# A helical minibinder on a C-type lectin domain

The starting design is a 75-residue minibinder that lays two helices against a C-type lectin domain-containing protein from Characiphysae. Every structure and effect described here is a prediction, and none comes from a binding measurement.

Target sequence: SPFNFNSYSTYNKKKNTEPYILVEEKKSWHDAQRHCRLHHRDLTSVRNKSERKQIEHAVKILHFSRLWIGLFNESWEWSDKSNASFRYWESSQPDNQENNENCATVHTVDQGYWHDENCKKTHPFICHEGEFYSI

Starting design: SDEDDEGLSPEERLARLQQKAEESAKDFEAIVAELAEEIKNASSAEEVAKIIRALDFATQIFLQKQQYLLSEMAN

Here is the predicted structure of the unmutated complex.
């Protein structure tokens, strides 16, 4: 891959901030994870209120109804293995039904609150970016 | 093309794309205004840096959307 001279990416990496990459193509949660791991680093974690607000801004600009984030599984762990305990579930979410709703979306109608969702449904998603690609 | 293009003339499709670009720009302008207000209220350089990173991300998303829409207008 060509070397990326975008100062935005370089600035964010040096400040311990990972740039987010929105992928508008709708994929199931697991296909989205695979895409992010292949082309970037992983589906994004949301570690604090500041990161949550950045995601909320993205959903407002794009007018999508739902976006996958990296929270999944019965234990509600992050795909990227982040230890962050920050959560932003909407009231009464997650349902904690063990029948196919073990992946999380950011829901635009609710100001970016999170909902559990069937992992096989397809949505756009947010990866977080890794290192620069080498030439 | 996406679902909004069903049955549209080329002129109607162009107008629809222009409308989507304007809607996205209005949302982006509102976010910039919000972040500018947050900078006024920030109490440390670290808070300002976080707000700038939020602005950088919103700008990236906005430009991505505008570039996509512009590409669709050229087709």
């Amino acid at each position: 891959s060509p070397f990326n001279f975008n100062s935005y990416s370089t600035y964010n990496k040096k400040k311990n901030t990972e740039p987010y990459i929105l992928v508008e193509e709708k994929k199931s949660w697991h296909d989205a994870q695979r895409h992010c791991r292949l082309h970037h680093r992983d589906l994004t974690s949301v570690r604090n209120k500041s990161e949550r607000k950045q995601i909320e801004h993205a959903v407002k600009i794009l007018h999508f109804s739902r976006l996958w984030i990296g929270l999944f599984n019965e234990s509600w762990e992050w795909s990227d293995k982040s230890n962050a305990s920050f959560r932003y579930w909407e009231s009464s979410q997650p349902d904690n039904q063990e029948n196919n709703e073990n992946c999380a979306t950011v829901h635009t109608v609710d100001q970016g609150y999170w909902h559990d969702e069937n992992c096989k449904k397809t949505h756009p998603f947010i990866c977080h970016e890794g290192e620069f690609y080498s030439i | 093309s996406d679902e909004d293009d069903e049955g549209l003339s080329p002129e109607e499709r162009l107008a629809r794309l222009q409308q989507k670009a304007e809607e996205s720009a209005k949302d982006f302008e509102a976010i910039v205004a919000e972040l500018a207000e947050e900078i006024k209220n920030a109490s440390s350089a670290e808070e300002v840096a976080k707000i700038i990173r939020a602005l950088d991300f919103a700008t990236q998303i906005f430009l991505q959307k505008q570039q996509y829409l512009l590409s669709e207008m050229a087709n």

Both binder helices lean on the target helix that runs from about Ser50 to Leu62. On helix 1, binder Ile31 and Leu35 cover target His57, while binder Glu34 and Glu38 form salt bridges with target Lys53. On helix 2, binder Phe57 lies against target Tyr20, Gln54 and Ala58, and binder Ile61 meets target Leu22, Ala58, Ile61 and Leu62. Each step mutates the current lead, the best design so far.

## Around the target helix

The first step, Q60N, is expected to leave affinity about the same. Binder Gln60 only grazes target Tyr20 and Ile21, and the shorter asparagine holds no lasting contact, so there seems little to lose. The starting design remains the current lead.

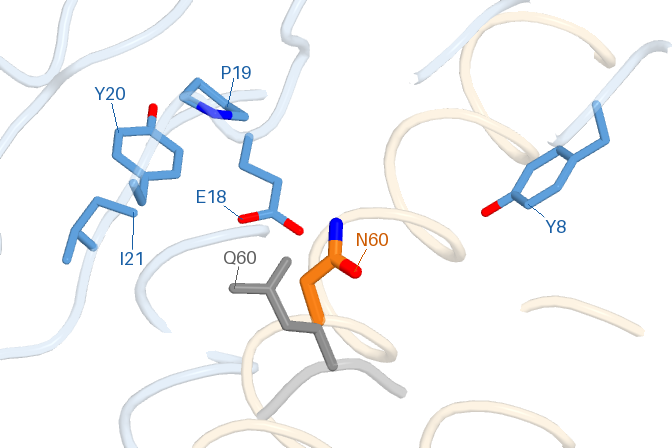
Q60N, with the old side chain in gray, the new one in orange, and target residues including Tyr20 and Ile21 in blue. Throughout, dashed lines are the polar contacts of just the one model drawn; the discussion ignores those that don't recur across predictions.

D27L/A54V is expected to reduce affinity sharply. Binder Asp27 rests against target Lys60 and hydrogen-bonds to His63, while binder Ala54 touches target Gln54. The variant cannot be placed reliably. Leucine's side chain cannot hydrogen-bond and valine may crowd its neighbor, so either could be responsible.

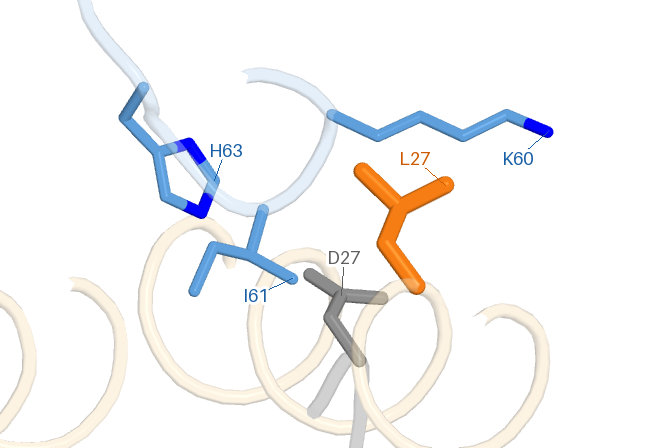
D27L beside target Lys60, Ile61 and His63.

D27N/F57L is also expected to hurt badly, and its binding mode is uncertain. Asparagine removes the charge beside target Lys60 and His63, and leucine removes the aromatic ring facing target Tyr20. The two effects cannot be separated.

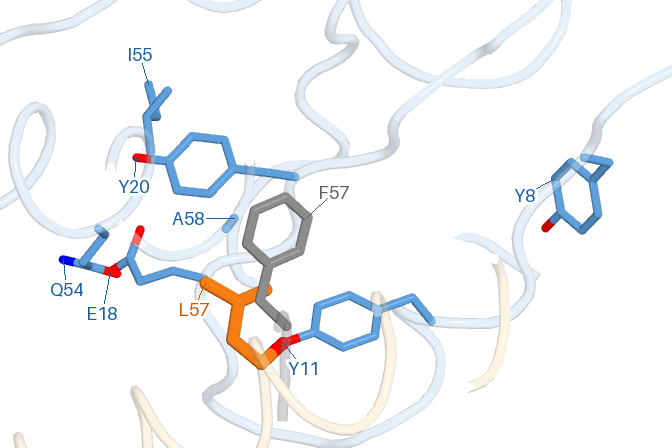
F57L among target Tyr20, Gln54 and Ala58.

A54Q is expected to enhance affinity. Where alanine only touches target Gln54, the glutamine hydrogen-bonds to both the side chain and backbone of target Ser50 and lies along Lys53. A longer polar side chain appears to suit this polar end of the target helix. The pose also shifts, bringing binder Gln64 and Lys65 onto target Phe3. This variant becomes the current lead.

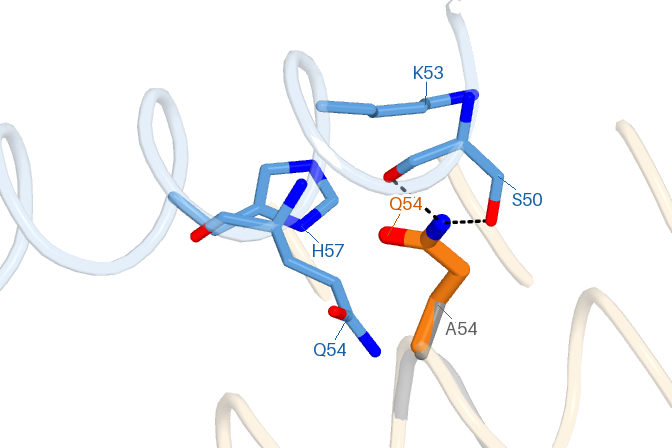
A54Q near target Ser50, Lys53 and Gln54, with the old binder laid onto the new pose.

## Target Lys53 and the N-terminal segment

For E34N/Q64R, the expectation is a large reduction in affinity. In the current lead, binder Glu34 pairs with target Lys53 and binder Gln64 sits against target Phe3. No dependable pose emerges for the variant, but losing the acid or accommodating a long, charged arginine could each be costly.

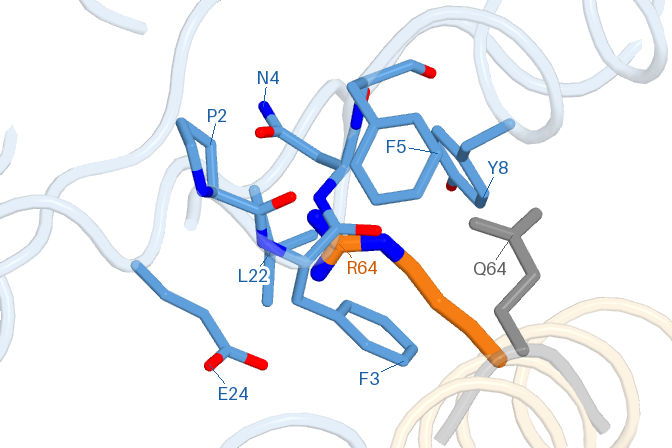
Q64R near target Phe3 and Phe5, with the variant laid onto the earlier pose.

E34V/Y68R is expected to hurt severely. Valine cannot keep the salt bridge to target Lys53, and arginine replaces the binder Tyr68 ring that meets target Phe3. Both are plausible losses, though the new contacts remain unresolved.

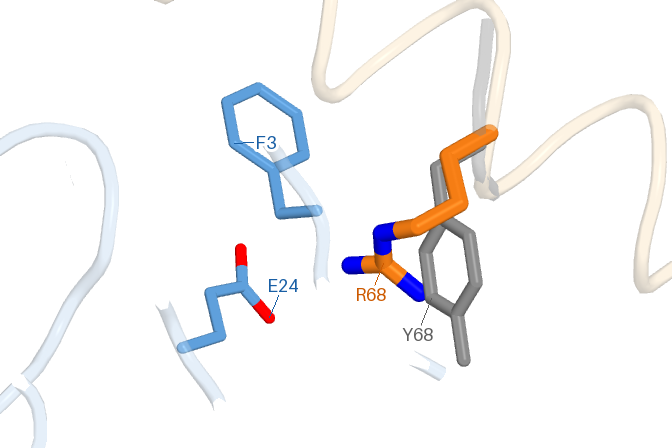
Y68R near target Phe3 and Glu24, overlaid on the earlier pose.

E34W/Q64F is likewise expected to reduce affinity greatly. Bulky aromatics replace the polar partners of target Lys53 and Phe3, and the binder finds no convincing seat. Every Glu34 substitution has come with a second mutation, so the worth of that salt bridge alone is unknown.

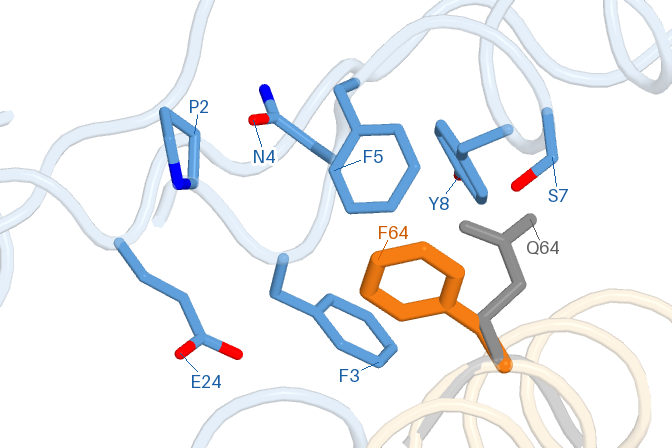
Q64F near target Phe3, Phe5 and Tyr8, overlaid on the earlier pose.

E38P is expected to hurt a great deal. It removes binder Glu38's charge pairing with target Lys53 and leaves no trustworthy pose. Proline also lacks a backbone amide hydrogen, so it may distort helix 1.

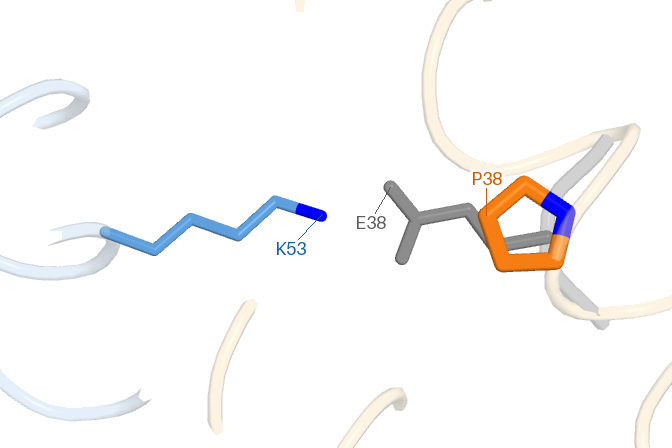
E38P opposite target Lys53, overlaid on the earlier pose.

## The polar rim

S24K is expected to reduce affinity steeply. Binder Ser24 hydrogen-bonds to the backbone of target Ile61, which requires a close approach. The variant has no well-defined placement, and a long lysine probably fits poorly where a small hydroxyl sits.

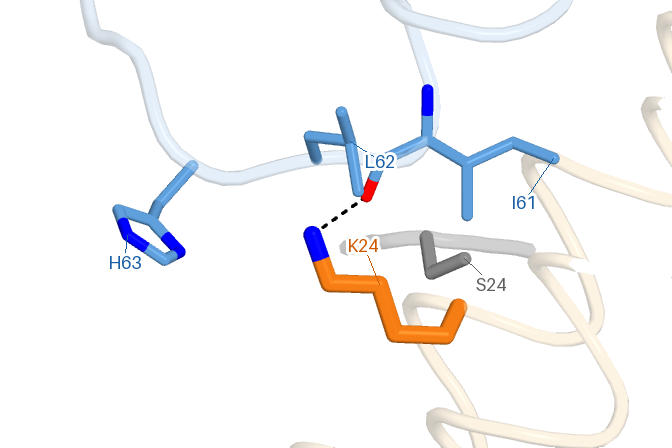
S24K beside target Ile61, Leu62 and His63.

With S24N/Q60I, affinity is again expected to fall a long way. The mutations alter that same serine and binder Gln60, which now leans on target Tyr11. The model is too uncertain to show new contacts. S24K casts suspicion on position 24, but the isoleucine may contribute.

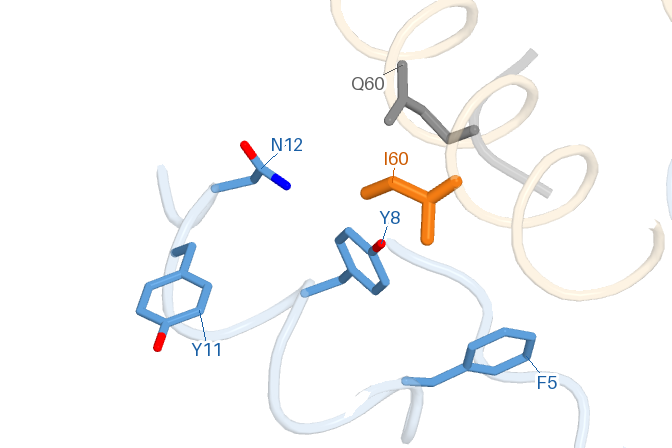
Q60I near target Phe5, Tyr8 and Tyr11.

E38M is expected to hurt. Methionine loses the salt bridge to target Lys53 and finds no stable partner. Binder Gln64 also leaves target Phe3, and a new salt bridge from binder Glu3 to target Lys26 evidently does not compensate. Both substitutions at position 38 suggest that the charge matters, with proline perhaps adding a backbone penalty.

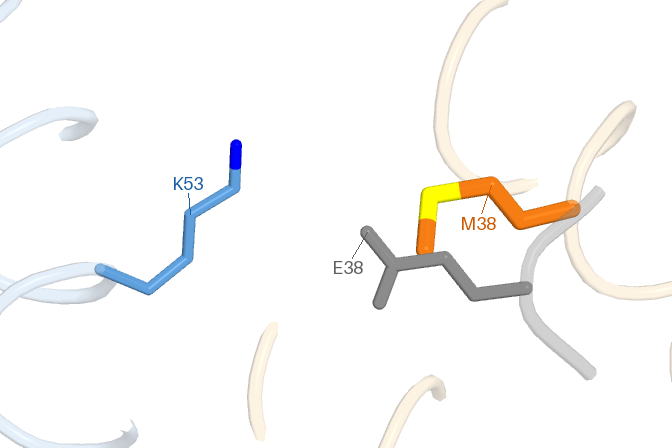
E38M opposite target Lys53.

Q60D is expected neither to help nor to hurt appreciably. Aspartate only brushes target Tyr11, where glutamine makes fuller contact, and binder Lys65 slips off target Phe3. Position 60 seems tolerant of shorter polar residues. The current lead still carries only A54Q.

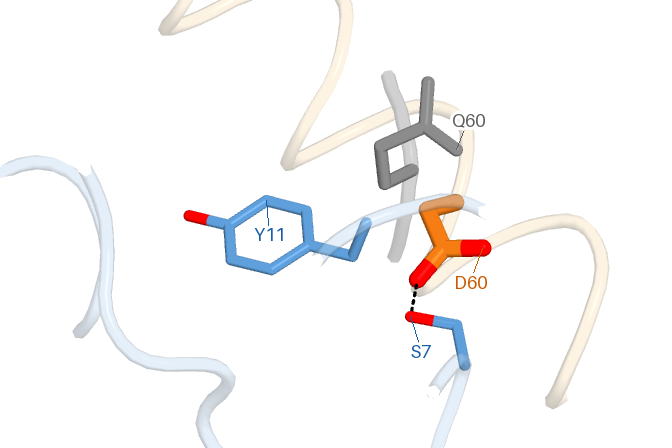
Q60D near target Ser7 and Tyr11.

## The hydrophobic center and its flanking loops

F57L/I61T is expected to reduce affinity drastically. Binder Phe57 covers target Tyr20, Gln54 and Ala58, and binder Ile61 covers target Ala58, Ile61 and Leu62. Shrinking both side chains and putting a hydroxyl into this greasy patch probably undermines the core, and no credible complex results.

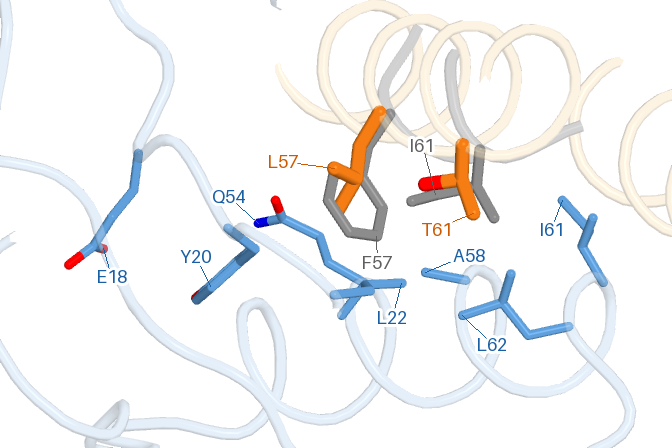
F57L/I61T against target Tyr20, Ala58, Ile61 and Leu62.

E23K/K65Y is expected to help. Binder Lys23 settles against target His63, which the glutamate hardly reaches. Binder Tyr65 gives up the lysine's salt bridge to target Glu24 but keeps the contacts with target Phe3 and Leu62, nonpolar neighbors that may prefer a ring. Binder Tyr68 also gains a hydrogen bond to the backbone of target Ser1 and a contact with Pro2. Neither mutation can be credited alone, and both enter the current lead.

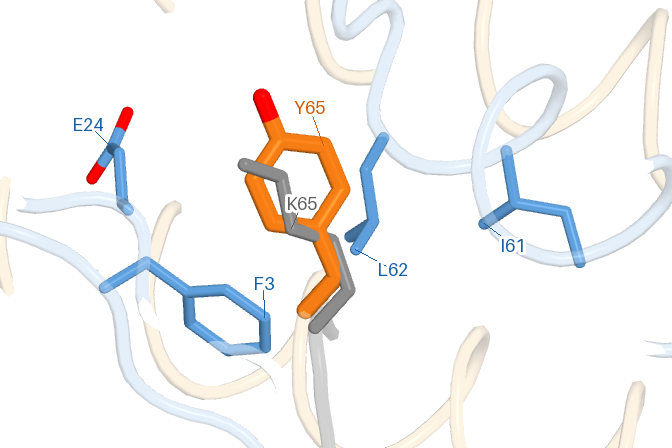
K65Y among target Phe3, Glu24 and Leu62.

R53Y/Y68M is expected to reduce affinity. Binder Arg53 has no persistent partner by now, and tyrosine there merely skims target Thr17 and Gln54. Binder Met68 trades the tyrosine's hydrogen bond and its hold on target Ser1, Pro2 and Phe3 for a glancing touch on Glu24. That looks like the likelier cause, though the pair does not prove it.

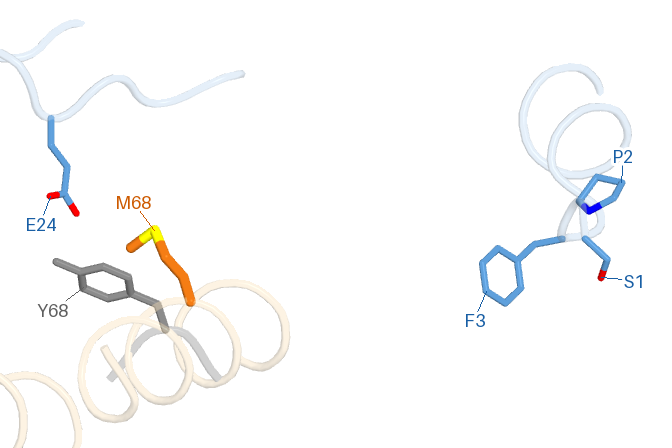
Y68M near target Ser1, Pro2, Phe3 and Glu24.

D27S/I52L is expected to enhance affinity. Binder Ser27 keeps the aspartate's hydrogen bond to target His63 and adds one to the backbone of target Lys60, and the backbone of binder Lys23 now bonds to His63 too. Binder position 52 makes no regular target contact as either residue. The contacts point to the serine, although leucine could help by stabilizing helix 2. Both mutations are carried forward.

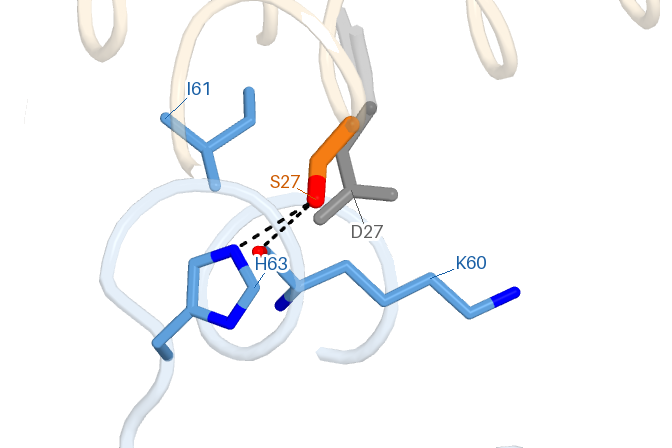
D27S beside target Lys60, Ile61 and His63.

S24A/F57L is expected to hurt. Binder Ala24 still touches target Ile61 but loses the serine's hydrogen bond to its backbone. Binder Leu57 keeps target Gln54 but not the ring's contacts with Phe5 and Tyr20. Elsewhere, binder Ile61 parts from target Leu62, and binder Tyr68 no longer nestles against target Ser1. Either mutation could explain the looser fit, and neither is kept.

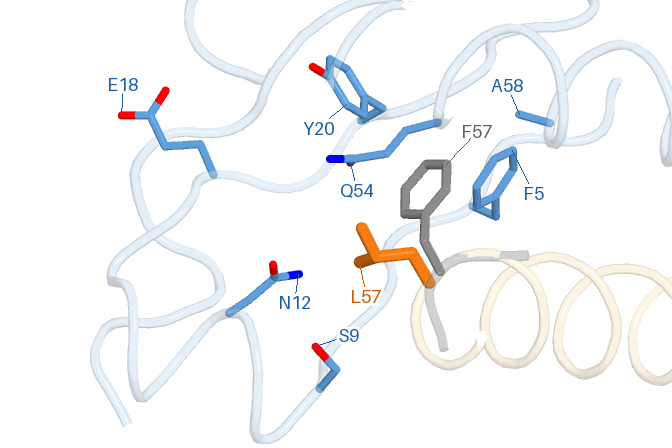
F57L among target Phe5, Tyr20 and Gln54.

## The whole interface

The best design carries E23K/D27S/I52L/A54Q/K65Y. Its interface is modelled with confidence, and together the mutations are expected to enhance affinity greatly over the start.

Final design: SDEDDEGLSPEERLARLQQKAEKSAKSFEAIVAELAEEIKNASSAEEVAKILRQLDFATQIFLQYQQYLLSEMAN

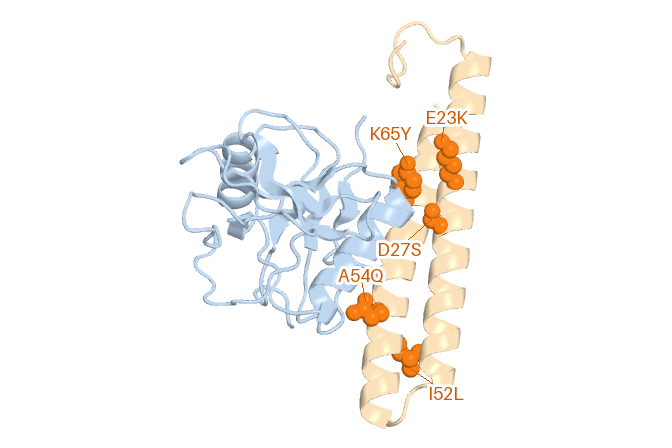
The final complex, with the target in pale blue, the binder in pale orange, and side chains that differ from the start as orange spheres.

The predictions favor a hydrophobic center, with binder Phe57 against target Phe5 and Tyr20, and binder Ile31, Leu35, Ile61 and Phe62 along the target helix. Tyrosines at binder positions 65 and 68, together with Gln64, engage the target's N-terminal segment around Phe3.

Around that center, they favor serines at binder positions 24 and 27 to reach the backbone of target Ile61 and Lys60, with binder Lys23 beside target His63. At the other end, they favor a glutamine at binder position 54 for target Ser50 and an acid at 38 for target Lys53. Binder position 60 tolerates the shorter polar residues tried.

The predictions argue against lysine at binder position 24 and against proline or methionine at 38. Replacing binder Glu34, Phe57, Ile61, Gln64 or Tyr68 also looks risky, as does leucine or asparagine at 27, although that evidence comes only from paired mutations.